Interviewer: The target is a predicted aconitase subunit 2 from Desulfoluna, possibly just one domain of it: MNIKGHTIKDGCVEGEALVLTMPFSFLGDFDLTTGRINDLHDQAGASISGKILVFPSGRGSTTGALIGFYACLFKTGPLGMIVREAEPVIAITAVMNNIPMMDRLDIDPLAVIRTGDWVRLDASNRVVAVEKKMALREAG

The starting design is a 66-residue minibinder: MSESEMRVAFIERFVETLEDWFGKDDPKLEEGKNLVKENPEDVDKFKSVNDELMEITVEYFRKRYQ

In silico complex, binder last:
């Protein structure tokens, strides 16, 4: 499944999706040293490190950009990000840290991507390719 | 790396990113960067500069993605 969208930060990465159904900020939703989602989030305890992180929006906290920068220094940050619509703080965080990122996909990414799906985020060519983990298992 | 060194590194990256992303030659960018580098332990100066850089980010983001 290939989905077109808009580029926030160019690059091409692929990896396992982690889907969050709530807004996400590096400040407050994430443990900087472990790379894990905090207890108050719907994916509590899951690691964002090395994942294609999929979530509805950032929270807009200016401190979130600082903590996101620290996450990249500590190598606990995401491999790439896909959101419904980027706000300035999450956008500058992606650009500043060279994290490929897209938003405003033609199909709502939270509707079609599940945690565990393999995702190729090709932000340079404005396409998200999704390999459905559940579809492979159901072929039996 | 100390907290103050990380704050300085962050501001340097932020200014570099704004210059590259926006193509802007805004004297506020260089002024803010120097203020933090010359006063690396002053958290209030860091916060003030970060807020100003973020205001610039918001303004340009709205124009670019309106």
């Amino acid at each position: 499944m290939n989905i077109k969208g808009h580029t926030i930060k160019d690059g091409c990465v692929e990896g396992e999706a982690l889907v969050l159904t709530m807004p996400f900020s590096f400040l407050g939703d994430f443990d900087l040293t472990t790379g894990r989602i905090n207890d108050l989030h719907d994916q509590a305890g899951a690691s964002i490190s090395g994942k294609i992180l999929v979530f509805p929006s950032g929270r807009g906290s200016t401190t979130g950009a600082l903590i996101g920068f620290y996450a990249c220094l500590f190598k606990t940050g995401p491999l790439g990000m896909i959101v419904r619509e980027a706000e300035p703080v999450i956008a500058i965080t992606a650009v500043m840290n060279n994290i490929p990122m897209m938003d405003r996909l033609d199909i709502d990414p939270l509707a079609v991507i599940r945690t565990g799906d393999w995702v190729r985020l090709d932000a340079s060519n404005r396409v998200v390719a999704v390999e459905k983990k559940m579809a492979l298992r159901e072929a039996g | 790396m100390s907290e103050s060194e990380m704050r300085v590194a962050f501001i340097e990256r932020f200014v570099e990113t704004l210059e590259d992303w926006f193509g802007k030659d805004d004297p506020k960018l260089e002024e803010g960067k120097n203020l933090v580098k010359e006063n690396p332990e002053d958290v209030d100066k860091f916060k003030s500069v970060n807020d100003e850089l973020m205001e610039i980010t918001v303004e340009y983001f709205r124009k670019r993605y309106q």

Where do they meet?

Designer: All structures and outcomes here are computed, not measured. The site is largely hydrophobic. Along binder helix 1, Met6, Ala9, Phe10 and Arg13 cover the target helix carrying Leu66, Phe69 and Phe74. Binder Phe10 and Arg13 also reach target Met96, and binder Phe14, Thr17 and Trp21 continue across target Ile92, Val95 and Met96. Binder helix 3 runs past target Thr62 and Pro88 to Ile8. Each variant is compared with the parent sequence, meaning the best design so far.

Interviewer: How does F10M+W21L compare with the starting design?

Designer: It probably underperforms by a wide margin. Binder Phe10 originally sits among target Ala65, Leu66, Phe69 and Met96, while binder Trp21 covers target Ile92 and Val95. The variant has no reliable placement. Losing two broad rings may leave too little hydrophobic contact, though their effects can't be separated.

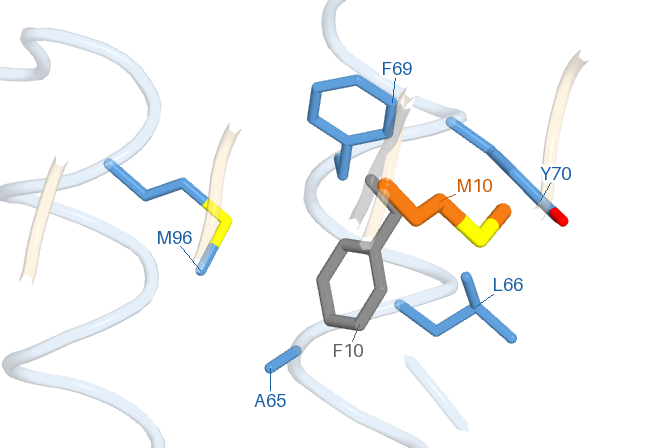
F10M overlaid on the parent's pose, with the old side chain gray, the new one orange, and target residues including Leu66, Phe69 and Met96 blue. Only one of the repeated predictions is pictured each time, with dashes for its possible hydrogen bonds; the text goes by what most predictions agree on, which may be fewer bonds.

Interviewer: Does M6W+F10V give the target a stronger partner?

Designer: No, a much weaker one is predicted, with no dependable binding arrangement. The binder's flexible Met6 fits against target Tyr70, Leu73 and Phe74. A rigid tryptophan may crowd that patch, and valine probably can't span the space binder Phe10 fills.

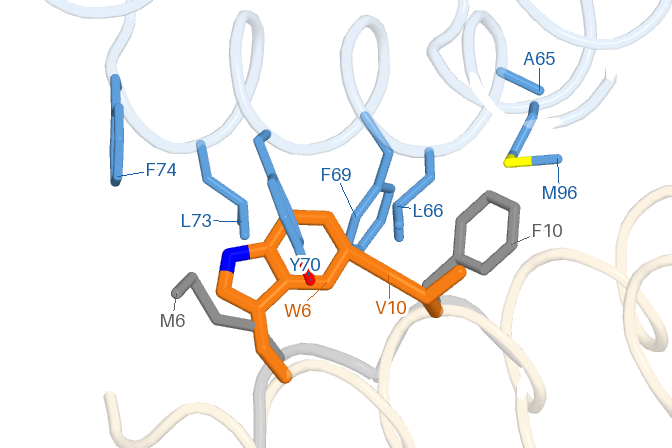
M6W+F10V overlaid on the parent's pose, near target Leu66, Phe69, Tyr70, Leu73 and Phe74.

Interviewer: Does F10I+R13F reduce affinity?

Designer: Yes, predicted affinity falls sharply, and the pose becomes uncertain. Binder Arg13 lies against target Phe69 and Met96 and hydrogen-bonds to the Met96 backbone, a bond phenylalanine's side chain cannot make. Binder Phe10 is also gone again, so either loss could be responsible.

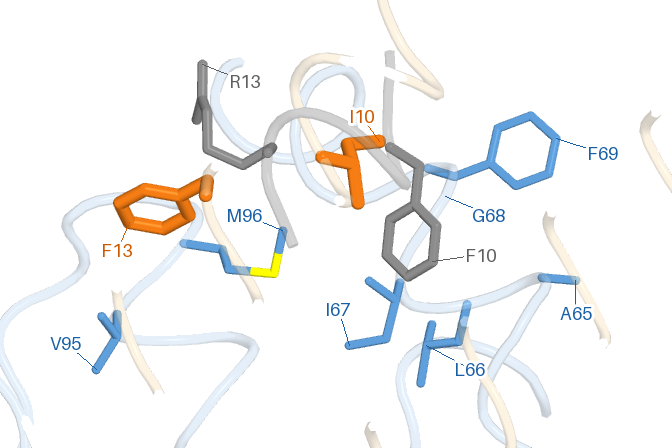
F10I+R13F beside target Leu66, Phe69, Val95 and Met96.

Interviewer: How does R62Y+Y65V affect the binder?

Designer: It probably matches the parent sequence. Binder Tyr62 reaches target Pro88, where arginine has no steady contact. At binder position 65, valine gives up tyrosine's packing against target Ile8 and only grazes target Arg104. Gain and loss may cancel, and neither substitution is kept.

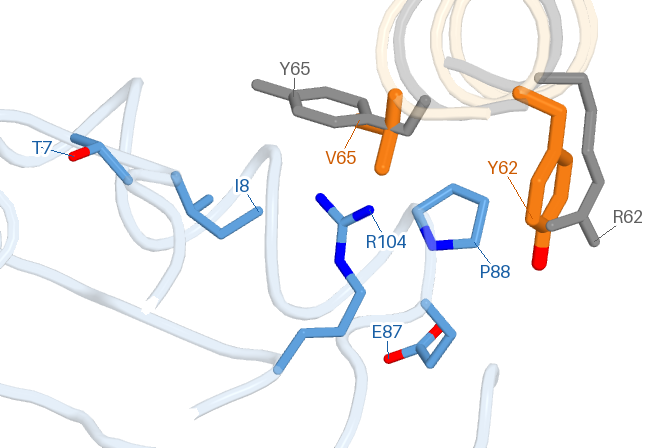
R62Y+Y65V near target Ile8, Pro88 and Arg104.

Interviewer: Would T17V+F61L make a stronger partner?

Designer: No, a weaker one is expected. Binder Phe61 spans target Ala86, Glu87, Pro88 and Ala91, whereas leucine holds only Pro88. Binder Val17 keeps target Val95 and Met96 but loses Ile92. The reduced packing seems to outweigh a new hydrogen bond from binder Arg13 to the target's Val95 backbone.

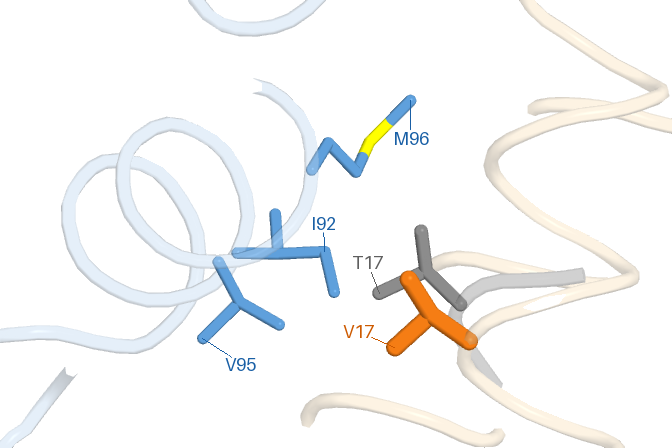
T17V facing target Ile92, Val95 and Met96.

Interviewer: Does T17W+N50T cost affinity?

Designer: Yes, a great deal in the prediction, which no longer settles on a pose. Binder Thr17 nestles against target Ile92, Val95 and Met96, where tryptophan may be too large. Binder Asn50 only brushes target Thr62, making its replacement the less likely cause.

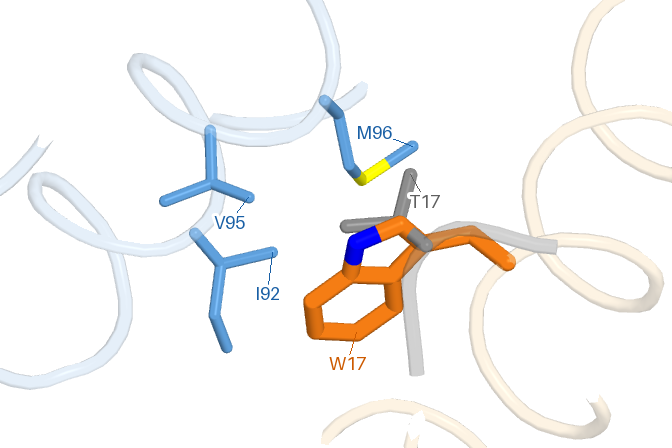
T17W with target Ile92, Val95 and Met96.

Interviewer: How does D51L+F61L fare?

Designer: It probably falls far below the parent sequence. Binder Asp51 skims target Thr62, and leucine there finds no lasting contact. Binder Leu61 retains target Pro88 and Ala91 but misses Ala86 and Glu87. Binder Met6 also loses target Leu73, and binder Thr17 loses target Ile92. Both F61L variants suggest the flat ring matters, though neither isolates it.

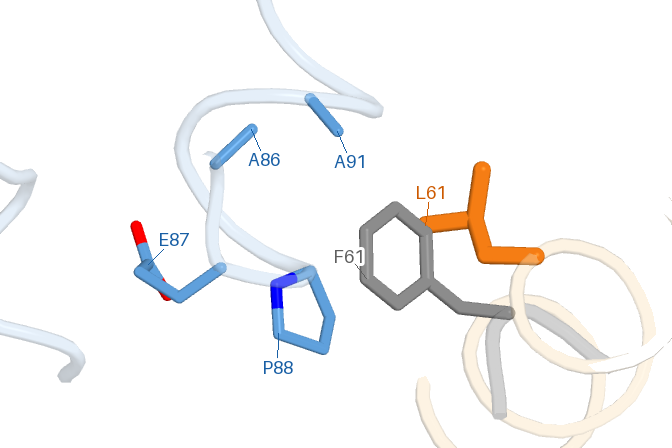
F61L beside target Ala86, Glu87, Pro88 and Ala91.

Interviewer: Does the target get a stronger partner from T57N+V58D?

Designer: Yes, a stronger one is predicted, and it becomes the parent sequence. Binder Asn57 keeps threonine's contact with target Ile92 and adds a hydrogen bond to the target's Pro88 backbone. Binder Asp58 rests against that proline, as valine does. The likeliest benefit is asparagine's longer reach, bringing a donor to the backbone carbonyl.

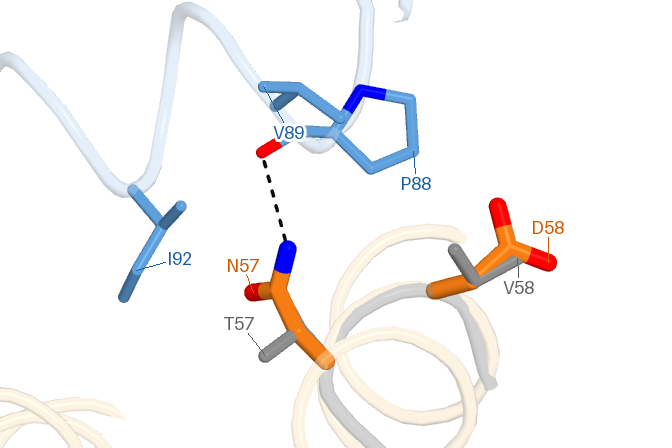
T57N+V58D near target Pro88, Val89 and Ile92.

Interviewer: Does R7K+F10H lower affinity?

Designer: Yes, modelled affinity drops steeply, and the contacts alone don't explain why. Binder Lys7 grazes target Tyr70 as arginine does, and binder His10 retains all of phenylalanine's neighbours. There are even gains elsewhere. Histidine is smaller and more polar, so burying it in this greasy patch may be costly.

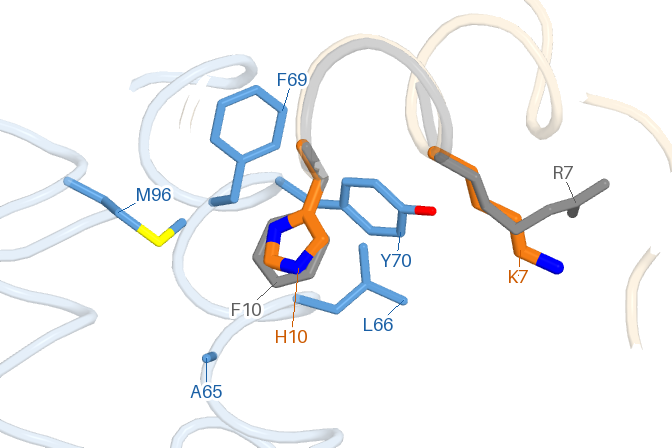
R7K+F10H among target Leu66, Phe69, Tyr70 and Met96.

Interviewer: What is the effect of F14M+E59I?

Designer: It probably performs like the parent sequence, which stays. Binder Met14 keeps target Ile92 but loses Met96, and binder position 59 makes no steady contact either way. Binder Leu18 and Met54 pick up packing against target Ile92, perhaps compensating.

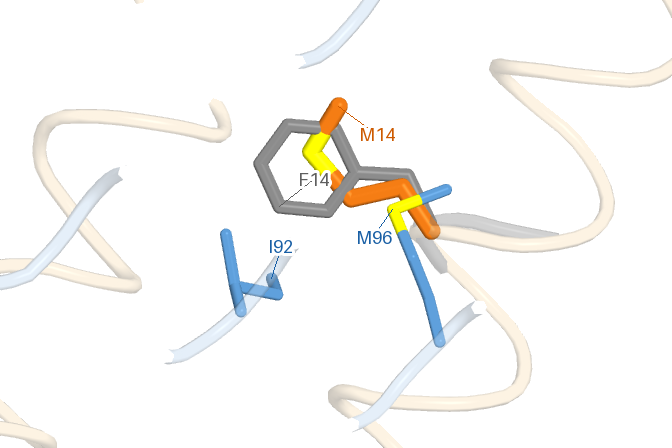
F14M next to target Ile92 and Met96.

Interviewer: Is the M6S+R13E variant a stronger partner?

Designer: No, it is predicted to be far weaker and can't be placed with confidence. Serine is probably too short and polar to replace binder Met6 against target Tyr70, Leu73 and Phe74. Glutamate reverses the charge of binder Arg13 and cannot donate its hydrogen bond to the target's Met96 backbone.

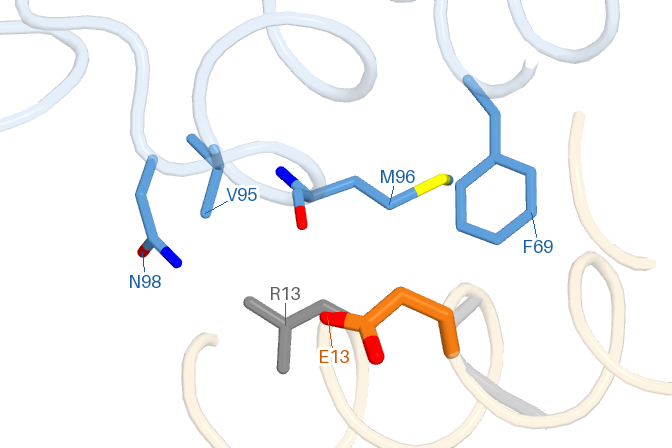
R13E overlaid on the parent's pose, near target Phe69, Val95, Met96 and Asn98.

Interviewer: Does N50H+E55A reduce affinity?

Designer: No, it raises predicted affinity, and both substitutions carry forward. Where binder Asn50 hardly reaches target Thr62, histidine lies against it and hydrogen-bonds to its backbone. That suggests a polar ring suits this spot. Binder position 55 has no steady contact before or after, although alanine could help by favoring the helix.

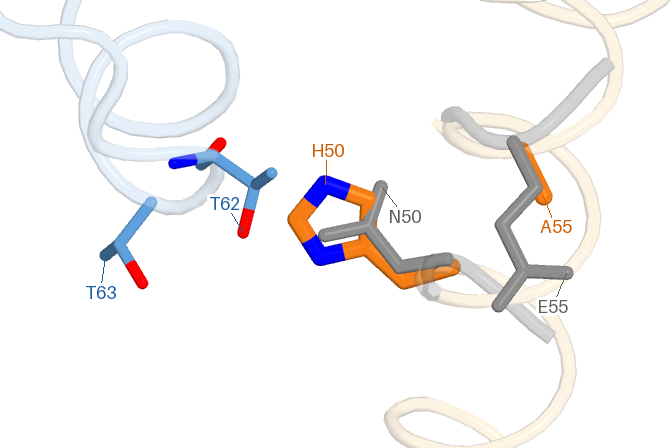
N50H+E55A with target Thr62 and Thr63.

Interviewer: How does F14L+E30Q measure up?

Designer: It probably ties with the parent sequence and isn't kept. Binder Leu14 preserves the ring's contacts with target Ile92 and Met96, while binder Met54 gains target Ala65, Val89 and Ile92. Position 30, on binder helix 2, stays out of the interface. A smaller hydrophobic residue seems adequate in this setting.

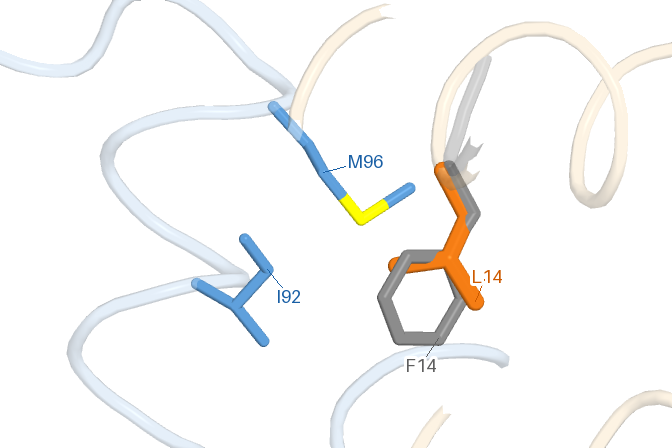
F14L beside target Ile92 and Met96.

Interviewer: Does T17V+D58I offer the target a stronger partner?

Designer: Yes, a stronger one is expected, and it is the new parent sequence. Binder Ile58 packs against target Pro88, which aspartate only skims in the outgoing parent. Binder Val17 replaces a hydroxyl with a methyl against target Ile92, Val95 and Met96. Both plausibly suit these nonpolar surfaces. Hydrogen bonds also appear from binder Arg13 to target Val95, and from binder Tyr65 to target Ile8 and Arg104, while binder Trp21 and His50 lose some packing. This hints that F61L was the trouble in T17V+F61L.

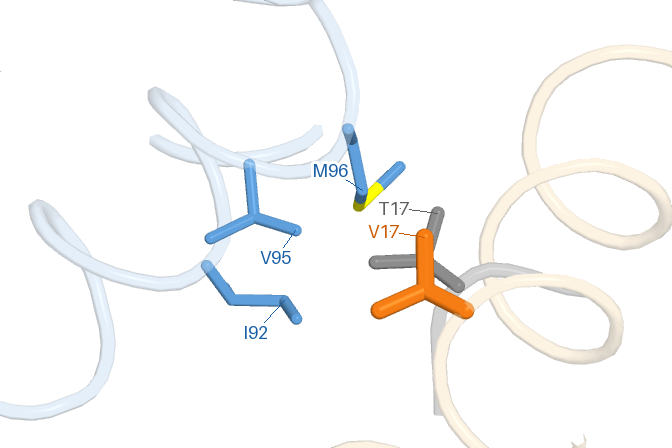
T17V alongside target Ile92, Val95 and Met96.

Interviewer: Does V17L+F61I weaken binding?

Designer: Yes, predicted binding is much weaker. Binder Leu17 holds only target Met96, losing Ile92 and Val95. Binder Ile61 touches target Ala91 and Ile92 but abandons Ala86, Glu87 and Pro88. Hydrogen bonds to the target's Pro88 and Ile8 backbones vanish too. Both substitutions remain hydrophobic, so shape appears to matter.

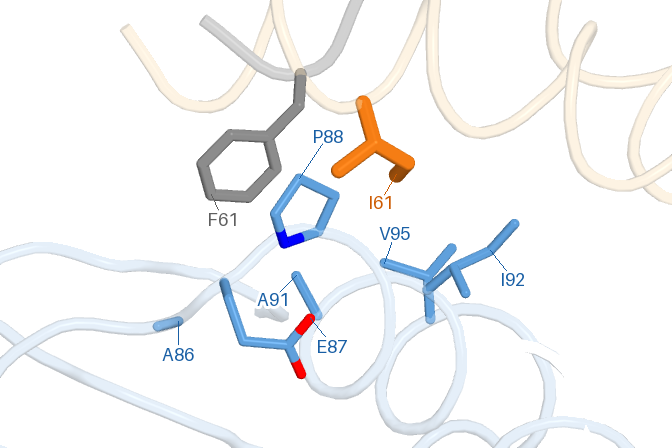
F61I near target Ala86, Glu87, Pro88, Ala91 and Ile92.

Interviewer: How does A9M+N57A compare?

Designer: It probably underperforms the parent sequence. Binder Met9 touches only target Phe69, just as alanine does. Binder Ala57 still meets target Ile92 but cannot hydrogen-bond to Pro88, and binder Val17 and Trp21 lose that isoleucine. The missing bond is a plausible cause.

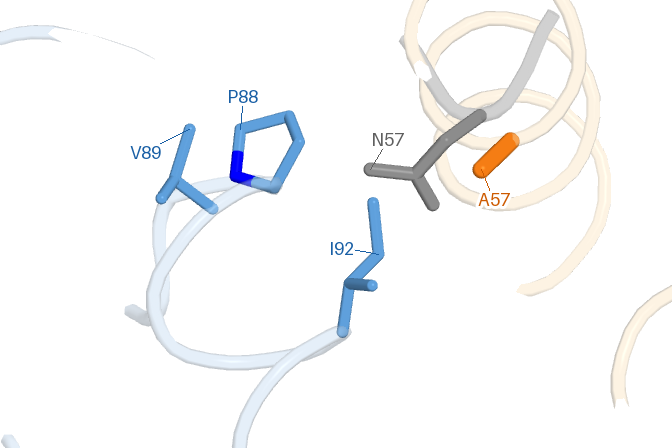
N57A beside target Pro88, Val89 and Ile92.

Interviewer: Does F14L+E31R yield a stronger partner?

Designer: No, a weaker one is computed, and the contacts offer no clear reason. Binder Leu14 retains target Ile92 and Met96, binder Met54 gains packing, and binder position 31 remains off the interface. The charge reversal might disturb the binder itself, or leucine might suit this parent less well.

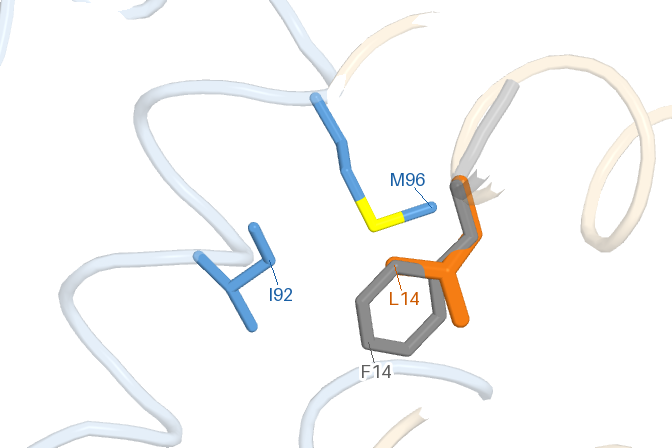
F14L facing target Ile92 and Met96.

Interviewer: Does F22Y+N57A reduce affinity?

Designer: Yes, it is predicted to. Neither ring at binder position 22 steadily engages the target. Binder Ala57 again forfeits the bond to target Pro88, binder Val17 and Trp21 again lose target Ile92, and binder Phe10 loses target Ala65. A repeat with a different companion substitution strengthens the case for asparagine.

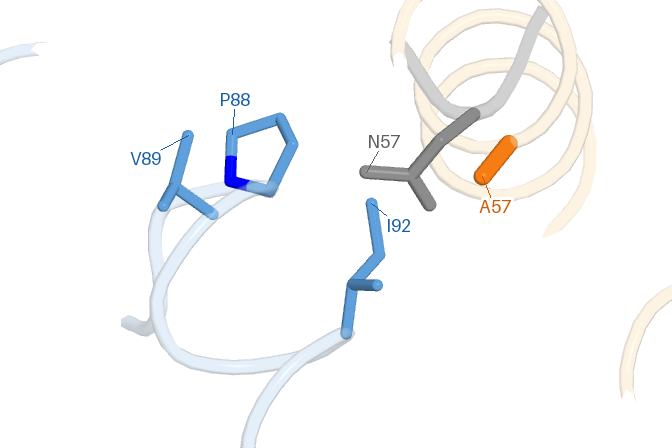
N57A with target Pro88, Val89 and Ile92.

Interviewer: What does A9M+F14L do?

Designer: It probably trails the parent sequence by a long way. Binder Met9 keeps target Phe69, while binder Leu14 keeps target Met96 but loses Ile92, and binder Trp21 and Met54 gain contacts. That hardly explains so large a drop. Adding bulk at one point on helix 1 and removing it at another may spoil its fit.

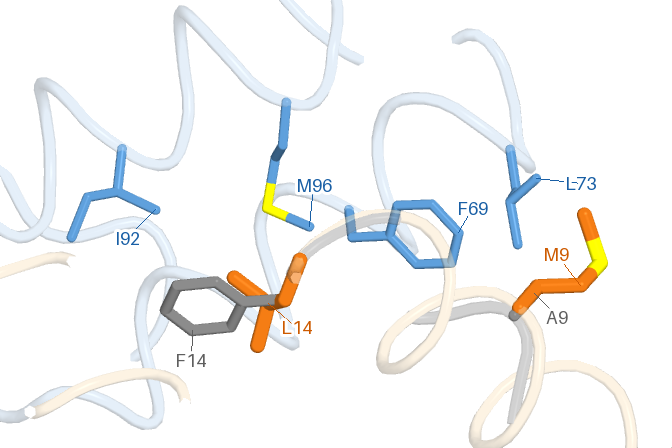
A9M+F14L near target Phe69, Leu73, Ile92 and Met96.

Interviewer: Which design comes out best?

Designer: The one carrying T17V+N50H+E55A+T57N+V58I. It has a confidently modelled interface and is predicted to bind far better than the start: MSESEMRVAFIERFVEVLEDWFGKDDPKLEEGKNLVKENPEDVDKFKSVHDELMAINIEYFRKRYQ

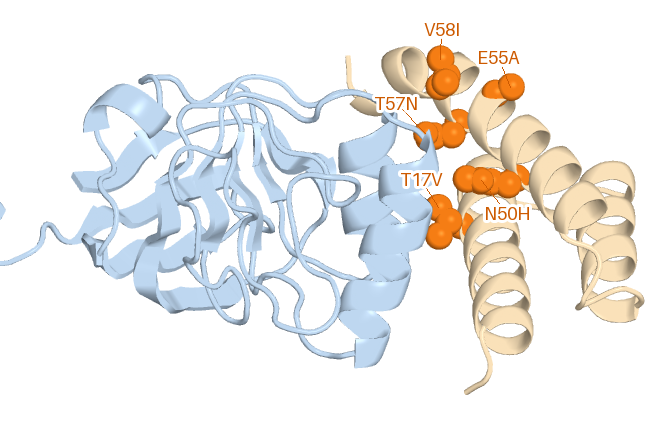
The final complex, with the target pale blue, the binder pale orange and the side chains that differ from the start as orange spheres.

Interviewer: What does this target want from a binder?

Designer: The predictions favor closely fitted hydrophobic side chains, supported by hydrogen bonds to the target's backbone. Substitutions come in pairs here, so individual preferences are inferences.

On binder helix 1, they favor Phe10 bridging target Leu66, Phe69 and Met96, and a flexible Met6 against target Tyr70, Leu73 and Phe74. Binder Arg13 bonds to the backbone of target Val95 and Met96, beside a compact binder Val17. Binder Phe14 and Trp21 cover target Ile92, with phenylalanine the safest choice at 14, although methionine and leucine are sometimes tolerated.

On binder helix 3, they favor three residues around target Pro88: a hydrogen-bonding Asn57, a nonpolar Ile58 and an aromatic Phe61. Binder His50 and Ala55 are favored together, though neither shows a steady contact in the final complex.

The predictions argue against smaller or more polar residues at binder position 10, aliphatic replacements at 61, anything bulkier than valine at 17, and removing the hydrogen-bond donors at 13 and 57.